# CDAN1-interacting nuclease 1: a designed antibody Fv, change by change

The target is CDAN1-interacting nuclease 1 from Euryarchaeota archaeon; the sequence shown may be one domain of it.

Target sequence: MLCDYFEGEGVRFRRQEELLAEQQKEHGRPISTPDLLMIDLVEINGVPISWIDAKHFYGANLSFPRKKTKKQVGRYVDEWGTGAVVYRHGFCAGLKVGGALLLDSSPLDLSKLIQD

Starting design, VH and VL: VH: DVQLQESGPSLVKPSQTLSLTCSVTGDSITSGAWSWIRKFPGNRLEYMGYVNISGETYYNPSLKSRISITRDTSKNQYYLDLNSVTTEDTATYYCANLSSDYWGQGTLVTVSA VL: DIVLTQSPATLSVTPGNSVSLSCRASQSVSSSLHWYQQKSHESPRLLIKYTSFRASGIPSRFRGRGRGTRFRLSINSVETEDFGMYFCQQSFDQIDTFGGGTKLEIK

The two are predicted to dock like this:
Amino acid sequence: MLCDYFEGEGVRFRRQEELLAEQQKEHGRPISTPDLLMIDLVEINGVPISWIDAKHFYGANLSFPRKKTKKQVGRYVDEWGTGAVVYRHGFCAGLKVGGALLLDSSPLDLSKLIQD
Amino acid sequence: DVQLQESGPSLVKPSQTLSLTCSVTGDSITSGAWSWIRKFPGNRLEYMGYVNISGETYYNPSLKSRISITRDTSKNQYYLDLNSVTTEDTATYYCANLSSDYWGQGTLVTVSA
Amino acid sequence: DIVLTQSPATLSVTPGNSVSLSCRASQSVSSSLHWYQQKSHESPRLLIKYTSFRASGIPSRFRGRGRGTRFRLSINSVETEDFGMYFCQQSFDQIDTFGGGTKLEIK
């Protein structure tokens, strides 16, 4: 799992369940709840990442799925900046979602900006 | 610079309503969740309830029939009403925004005949 | 209600020695467990938020760890200014709860 991976790398982050609880209390509903919200500064493939969200569906370049993902990502970017979307089943070559690094389940090139 | 200040009576008779005001300066009360917390003699803390960004309120179940929290966004104040008090409600009352670590100085309220 | 049980109720320590305070939750609070210090006649002061993150201005001798139901606050090389009450607090449930506190006192 992504949480176990980052924990094993010594990266600090907040989990979705914590974000859900906090936002339910403050807003009465969830608003922006990525799977992970990074506390340590992290780069993935050279890109600074503040949050990660995993998708269990194929990243097709179809109007409805793309629009839904862009809206979700837009909320996360407005709140925390650039993040990553992990498509566990891959995504098509033409898919783009502004403000997000798109990843599949391939090995990651991970670094921490704190080292710099 | 955010400051929270409790105000209200320091002495309340049993069966009356305890009413407190929290005045907030330096931040808008619509920007977060604002709580009432009390400390009993013997150093026990109790979370009483809060009002959230949207004005929704949530109360400790042990107080639910007696507690009311309201706010006035034009005055940037929020309020505690605790009905039918007994001597067991004697405590130091704090207003707070816990997520931002803002606390008032606390006000001791004694319930006594 | 999520009950937080702190132990011990009182810790006597000579300045310069280290201590560890325990907080146990009756059900999981994930990492939404925070530690406060309260000295006589003062408002509580946040020390550690979300299990392990020191609040602004908190010395590095304060460290938190845990997850789920078992949490600890460590104070390395206790200083005279550290004596007072320590409370854990959970924010995972709709209504927060506090532990019963640990009094840290000079030996």

The structures here are computer models, and the verdict on whether each change helps, harms or leaves binding alone is likewise computed, not measured.

## CDR-L2 and CDR-L1 of VL

The first mutant is Ser52Ala in CDR-L2 of VL, with residues counted sequentially along each chain. It is annotated as affinity-preserving, by prediction, and the working design stays as it was. Ser52 only grazes the target's Arg12, and Ala52 does the same. Elsewhere, VL Arg54 gains a salt bridge with target Asp116. Losing one hydroxyl probably matters little where the side chain has so little contact to begin with.

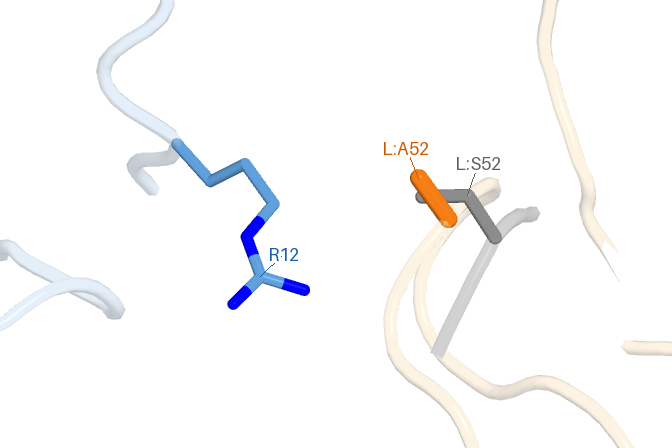
VL Ser52Ala beside target Arg12, with the old side chain in gray, the new one in orange and the target residue in blue. In every panel, a dashed line is a polar contact in that particular model; the discussion ignores those that don't recur across predictions.

Evaluated next is Ser32Asn, in CDR-L1 of VL. This mutant is predicted to bind far more weakly than the working design, which is kept. Ser32 lies lightly against the target's Glu18. With Asn32 the model no longer settles on a dependable placement, so there are no new contacts to read. Asn is polar like Ser but larger, and the extra bulk may be what this spot resists; the contacts themselves cannot confirm it.

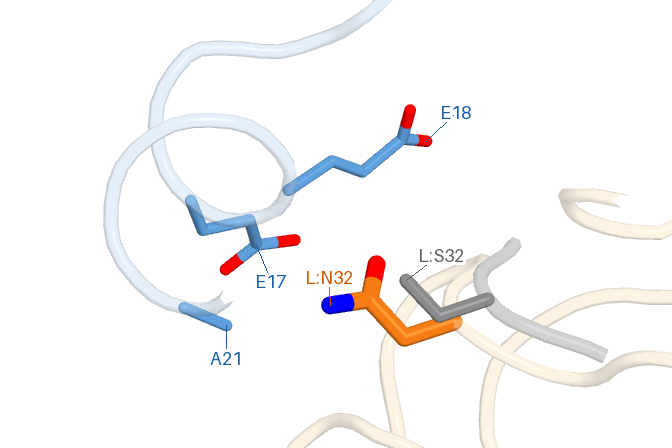
VL Ser32Asn, shown with target Glu17, Glu18 and Ala21.

## CDR-L3 and CDR-L2 of VL

The next change is Gln94Phe, in CDR-L3 of VL. After it, the predicted affinity for the target is about the same, and the working design does not move. Gln94 has only a glancing contact with target Lys25, while Phe94 lies firmly against both Gln24 and Lys25 of the target. VL Arg54 also gains a salt bridge with target Asp116, but VL Phe53 loses its packing against target Arg12. The gains and the loss may roughly offset each other.

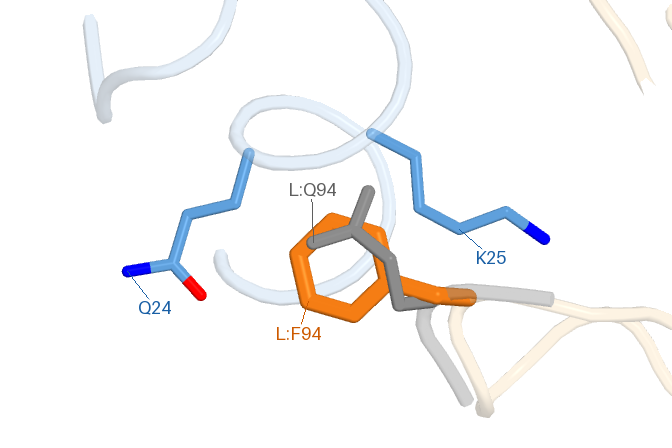
VL Gln94Phe, shown with target Gln24 and Lys25.

Introduce Phe53Tyr in CDR-L2 of VL and what you get is no clear shift in predicted binding; the working design still carries Phe53. That Phe packs against target Arg12 and Ile39. Tyr53 keeps the contact with Ile39 but gives up the one with Arg12. Tyr is still a large aromatic residue, with one added hydroxyl, so a near-equal result is plausible.

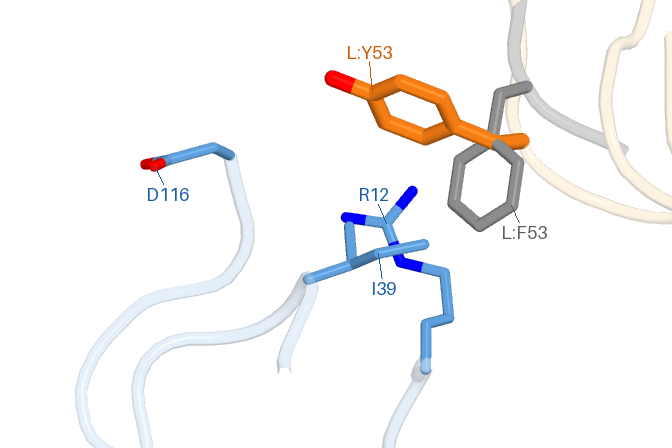
VL Phe53Tyr, shown with target Arg12, Ile39 and Asp116.

Back at position 52 of the same loop, the change is Ser52Phe. Swap it in and the binder ends up a stronger one, by prediction, so Phe52 enters the working design. Where Ser52 merely brushed target Arg12, Phe52 packs against both Arg12 and Ile39. Its neighbor Phe53 loses its own contact with Arg12, and VL Arg63 gains a salt bridge with target Asp116. The likeliest reason for the gain is the larger hydrophobic surface now laid against Ile39.

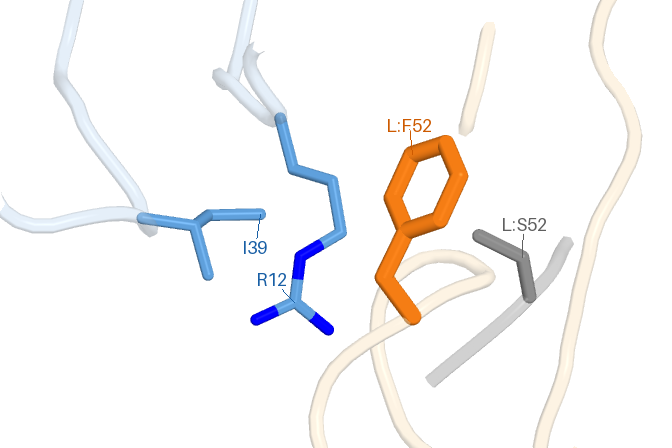
VL Ser52Phe, shown with target Arg12 and Ile39.

## CDR-L1 and CDR-L3 of VL

Ser30Lys is a change in CDR-L1 of VL. What it does to predicted binding is weaken it, and the working design keeps Ser30. That Ser hydrogen-bonds to target Glu17 and packs against it. Lys30 leaves Glu17 and rests against Glu18 instead, without forming a salt bridge, and VL Arg67 loses its packing on target Arg15. A positive charge near two acidic residues looks attractive on paper, but here it seems not to repay the lost contacts with Glu17.

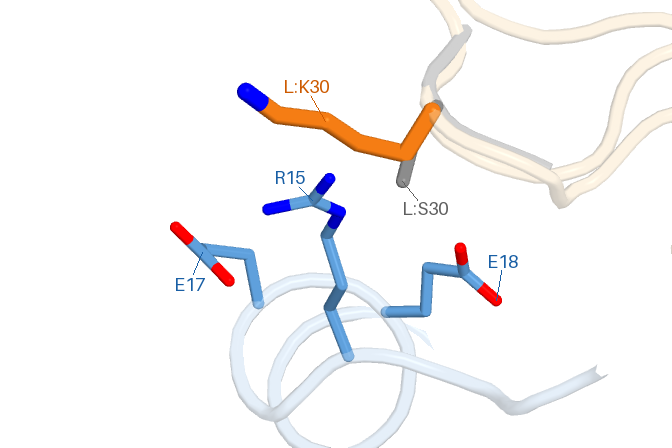
VL Ser30Lys, shown with target Arg15, Glu17 and Glu18.

Mutant Gln94Gly returns to CDR-L3 of VL. It is annotated as strongly affinity-lowering, again by prediction, and Gln94 stays in the working design. Gln94 itself offers only a slight touch on target Lys25, so the loss of that contact hardly accounts for so large a drop. With Gly94 the model finds no placement it can trust. Gly has no side chain and gives the backbone more freedom, which may unsettle the loop.

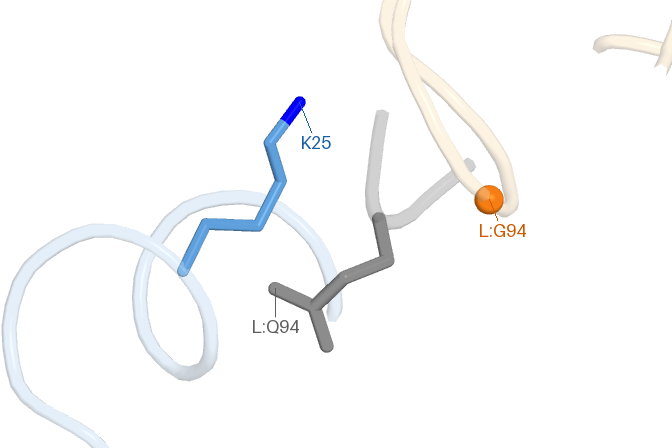
VL Gln94Gly, laid onto the earlier design's pose and shown with target Lys25.

## CDR-L2 and CDR-L1 of VL, with Phe52 in place

Evaluated now is Phe53Trp, in CDR-L2 of VL. This mutant is predicted to bind about as strongly as the working design, which remains unchanged. Beside Phe52, Phe53 has only a faint contact with target Ile39. Trp53 packs against Ile39 properly, and VL Ser32 comes to pack on target Glu18, but the salt bridge between VL Arg63 and target Asp116 disappears. With Phe52 already covering Ile39, a second large aromatic may have little left to add.

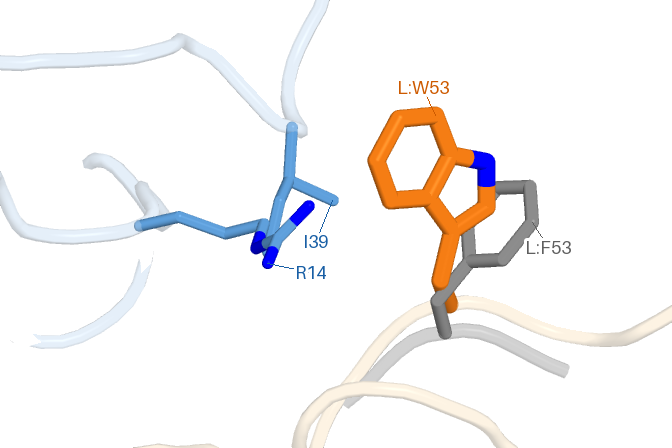
VL Phe53Trp, shown with target Arg14 and Ile39.

The change Ser32Pro falls in CDR-L1 of VL. After it, the predicted affinity is far lower, and the working design retains Ser32. The Ser makes a light contact with target Glu18; with Pro32 the modelled complex has no reliable arrangement to compare. Like Asn, Pro is bulkier than Ser, and it also restricts the backbone. Either property could disturb the loop, and this mutant does not separate them.

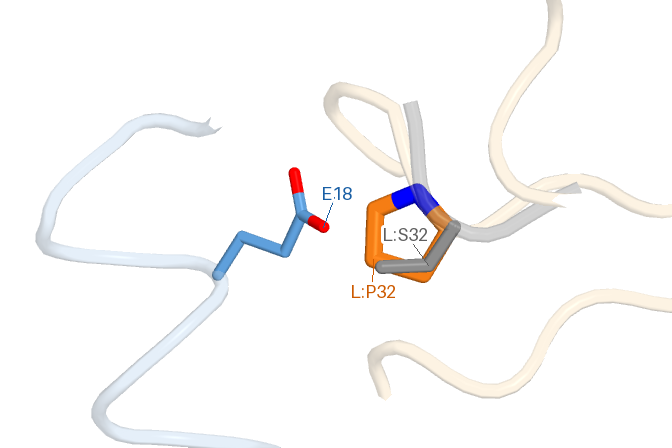
VL Ser32Pro, shown with target Glu18.

## CDR-H2 and CDR-H3 of VH

Introduce Asn52Arg in CDR-H2 of VH and what you get is a decline in predicted binding, so Asn52 stays in the working design. The Asn side chain hydrogen-bonds to the backbone of target Lys25 and packs against Glu26. Arg52 reaches further: it hydrogen-bonds to the backbone of Gln24 and Lys25 and packs on Lys25, Glu26 and Gly28. Yet VH Ser54 loses its hydrogen bond to the backbone of target His27, VL Arg63 its salt bridge with Asp116, and VL Phe92 its packing on Ala21. More contact at one position does not help here, perhaps because Arg sets a positive charge against the positive Lys25.

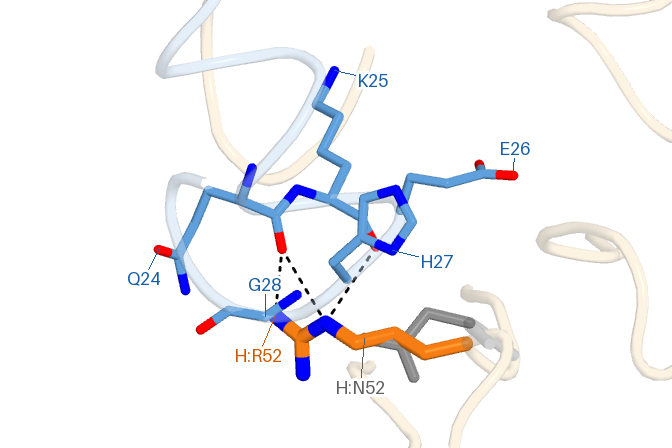
VH Asn52Arg, shown with target Gln24, Lys25, Glu26, His27 and Gly28.

In CDR-H3 of VH, the change is Ser99Lys. Swap it in and the binder ends up, by prediction, a stronger binder; Lys99 joins Phe52 in the working design. Ser99 makes a hydrogen bond to target Glu26. Lys99 forms salt bridges with both Glu22 and Glu26, and VL Ser32 now packs on target Glu18. There are costs: VL Ser30 loses its contacts with Glu17, and VL Tyr50 its hydrogen bond to Arg14. A positive side chain between two negative ones is the probable source of the gain.

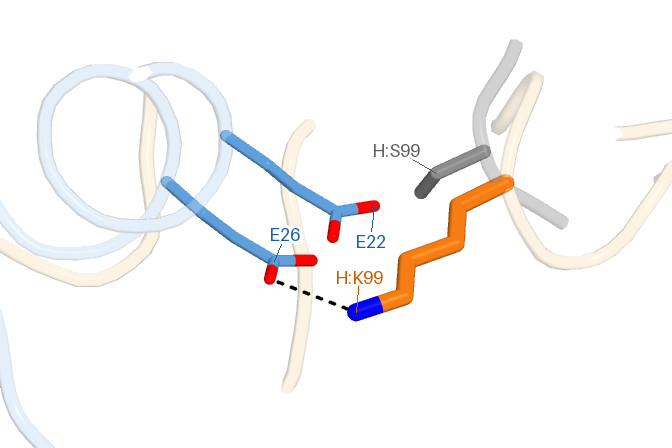
VH Ser99Lys, shown with target Glu22 and Glu26.

Glu56Gln is a change in CDR-H2 of VH. What it does to predicted binding is leave it about as it is, and the working design keeps Glu56. The Glu barely meets target Gly28; Gln56 barely meets Gly28 and His27. The swap removes a negative charge at nearly constant size, and with such thin contact on either side that charge appears to count for little.

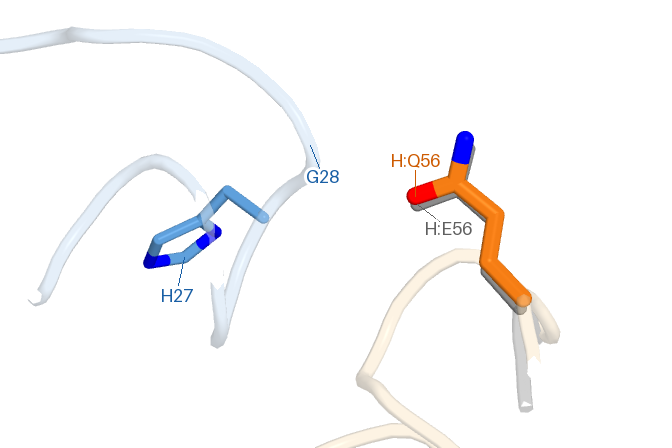
VH Glu56Gln, shown with target His27 and Gly28.

## CDR-L2 and CDR-L1 of VL, with Lys99 in place

Mutant Arg54Lys, in CDR-L2 of VL, is annotated as roughly affinity-preserving, by prediction, and Arg54 remains in the working design. Arg54 forms a salt bridge with target Asp116, while Lys54 has only a weak contact there. The positive charge survives but the salt bridge does not, which suggests that this pairing contributes little to the modelled affinity.

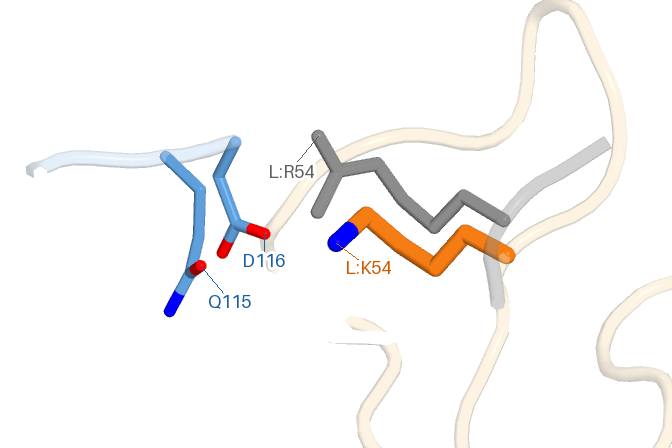
VL Arg54Lys, shown with target Gln115 and Asp116.

Evaluated at position 32 in CDR-L1 of VL is Ser32His. This mutant is predicted to bind far more weakly than the working design, which holds on to Ser32. The Ser now packs against target Glu18. His32 leaves the model without a dependable placement, as Asn and Pro did. All three are larger than Ser, so a limit on size is a reasonable inference, though not a proven one.

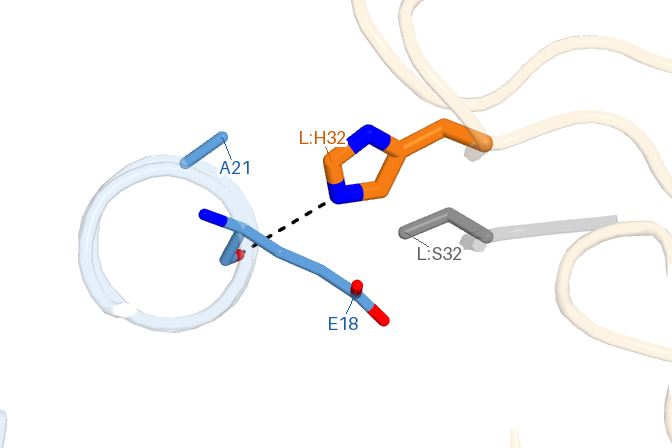
VL Ser32His, shown with target Glu18 and Ala21.

The change Phe53Ser is in CDR-L2 of VL. After it, the predicted affinity is higher, and Ser53 enters the working design beside Phe52 and Lys99. By this stage Phe53 has no steady contact with the target, and Ser53 only skims Ile39. Elsewhere, VL Ser30 packs on target Glu17 and VL Arg67 on target Glu7. A small polar residue may simply suit this spot better than a large hydrophobic one with nothing to pack against.

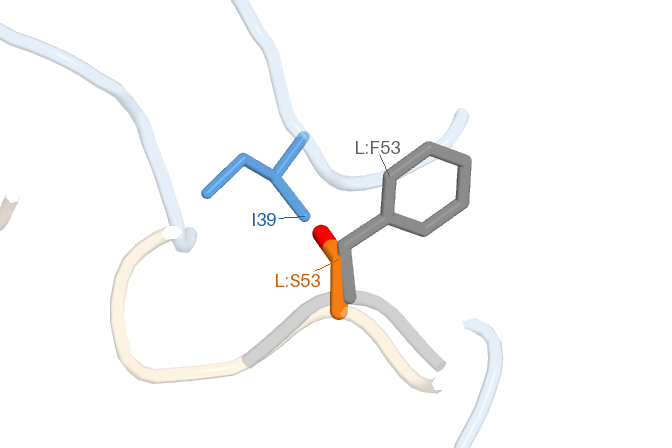
VL Phe53Ser, shown with target Ile39.

## CDR-H2 of VH

Introduce Ile53Val in CDR-H2 of VH and what you get is no clear shift in predicted binding; the working design keeps Ile53. Both residues pair backbone to backbone with target Glu26 and pack on it, but Val53 loses the packing on His27. VH Lys99 also loses its salt bridge with Glu22 and its packing on Glu26, and VL Ser30 its packing on Glu17. Val is only slightly smaller than Ile and equally nonpolar, which fits a small effect at this position; the contacts do not explain why the other losses cost so little.

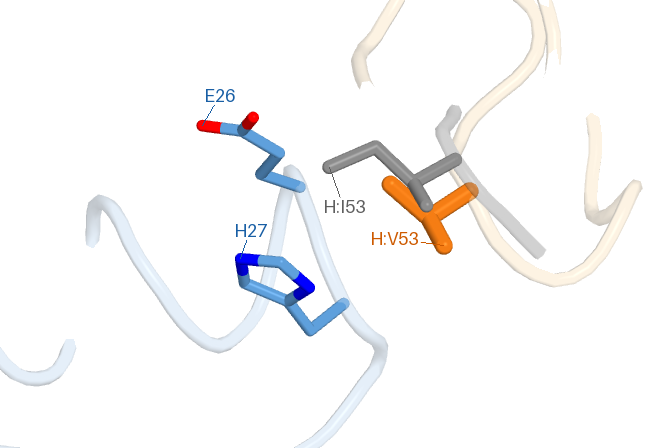
VH Ile53Val, shown with target Glu26 and His27.

## The best design and what this target wants

The overall best design carries three changes from the start: Ser52Phe and Phe53Ser in VL, and Ser99Lys in VH. It is predicted to bind far better than the starting design, though its modelled interface earns only moderate confidence.

Best design, VH and VL: VH: DVQLQESGPSLVKPSQTLSLTCSVTGDSITSGAWSWIRKFPGNRLEYMGYVNISGETYYNPSLKSRISITRDTSKNQYYLDLNSVTTEDTATYYCANLKSDYWGQGTLVTVSA VL: DIVLTQSPATLSVTPGNSVSLSCRASQSVSSSLHWYQQKSHESPRLLIKYTFSRASGIPSRFRGRGRGTRFRLSINSVETEDFGMYFCQQSFDQIDTFGGGTKLEIK

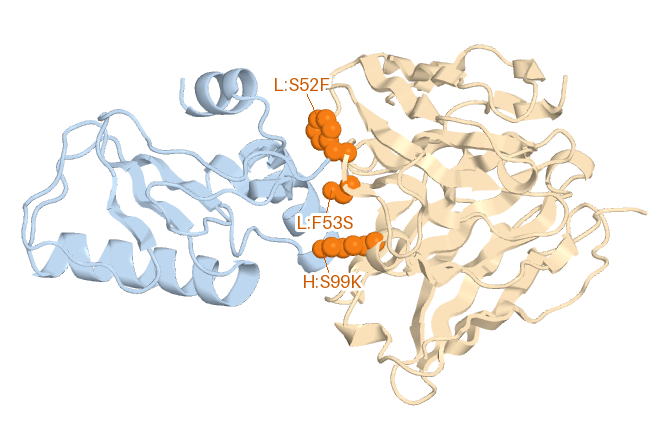
The whole final complex, with the target in pale blue, the binder in pale orange and the side chains that differ from the start as orange spheres.

The predictions favor a binder that answers the target's charges and covers its one exposed hydrophobic patch. In VH, position 99 does best with a positive side chain facing Glu22 and Glu26. Position 52 favors Asn, which reaches the backbone of Lys25, over the longer, charged Arg. Position 53 accepts either Ile or Val beside Glu26.

In VL, position 52 wants a large aromatic against Arg12 and Ile39; Ala there gains nothing over Ser. Once Phe52 is present, position 53 is better small and polar than aromatic. Position 30 favors Ser near Glu17 over Lys. Asp96, which forms a salt bridge with Lys25, and the backbone hydrogen bonds of Ser91 and Asp93 to the same Lys persist into the best design, but no change tests them directly.

The clearest thing to avoid is disturbing VL Ser32: Asn, Pro and His are all predicted to be far worse. Gly at VL 94 is as risky, while Phe there is tolerated. Added contacts are not a goal in themselves, since VH Arg52 gains several and still loses predicted affinity.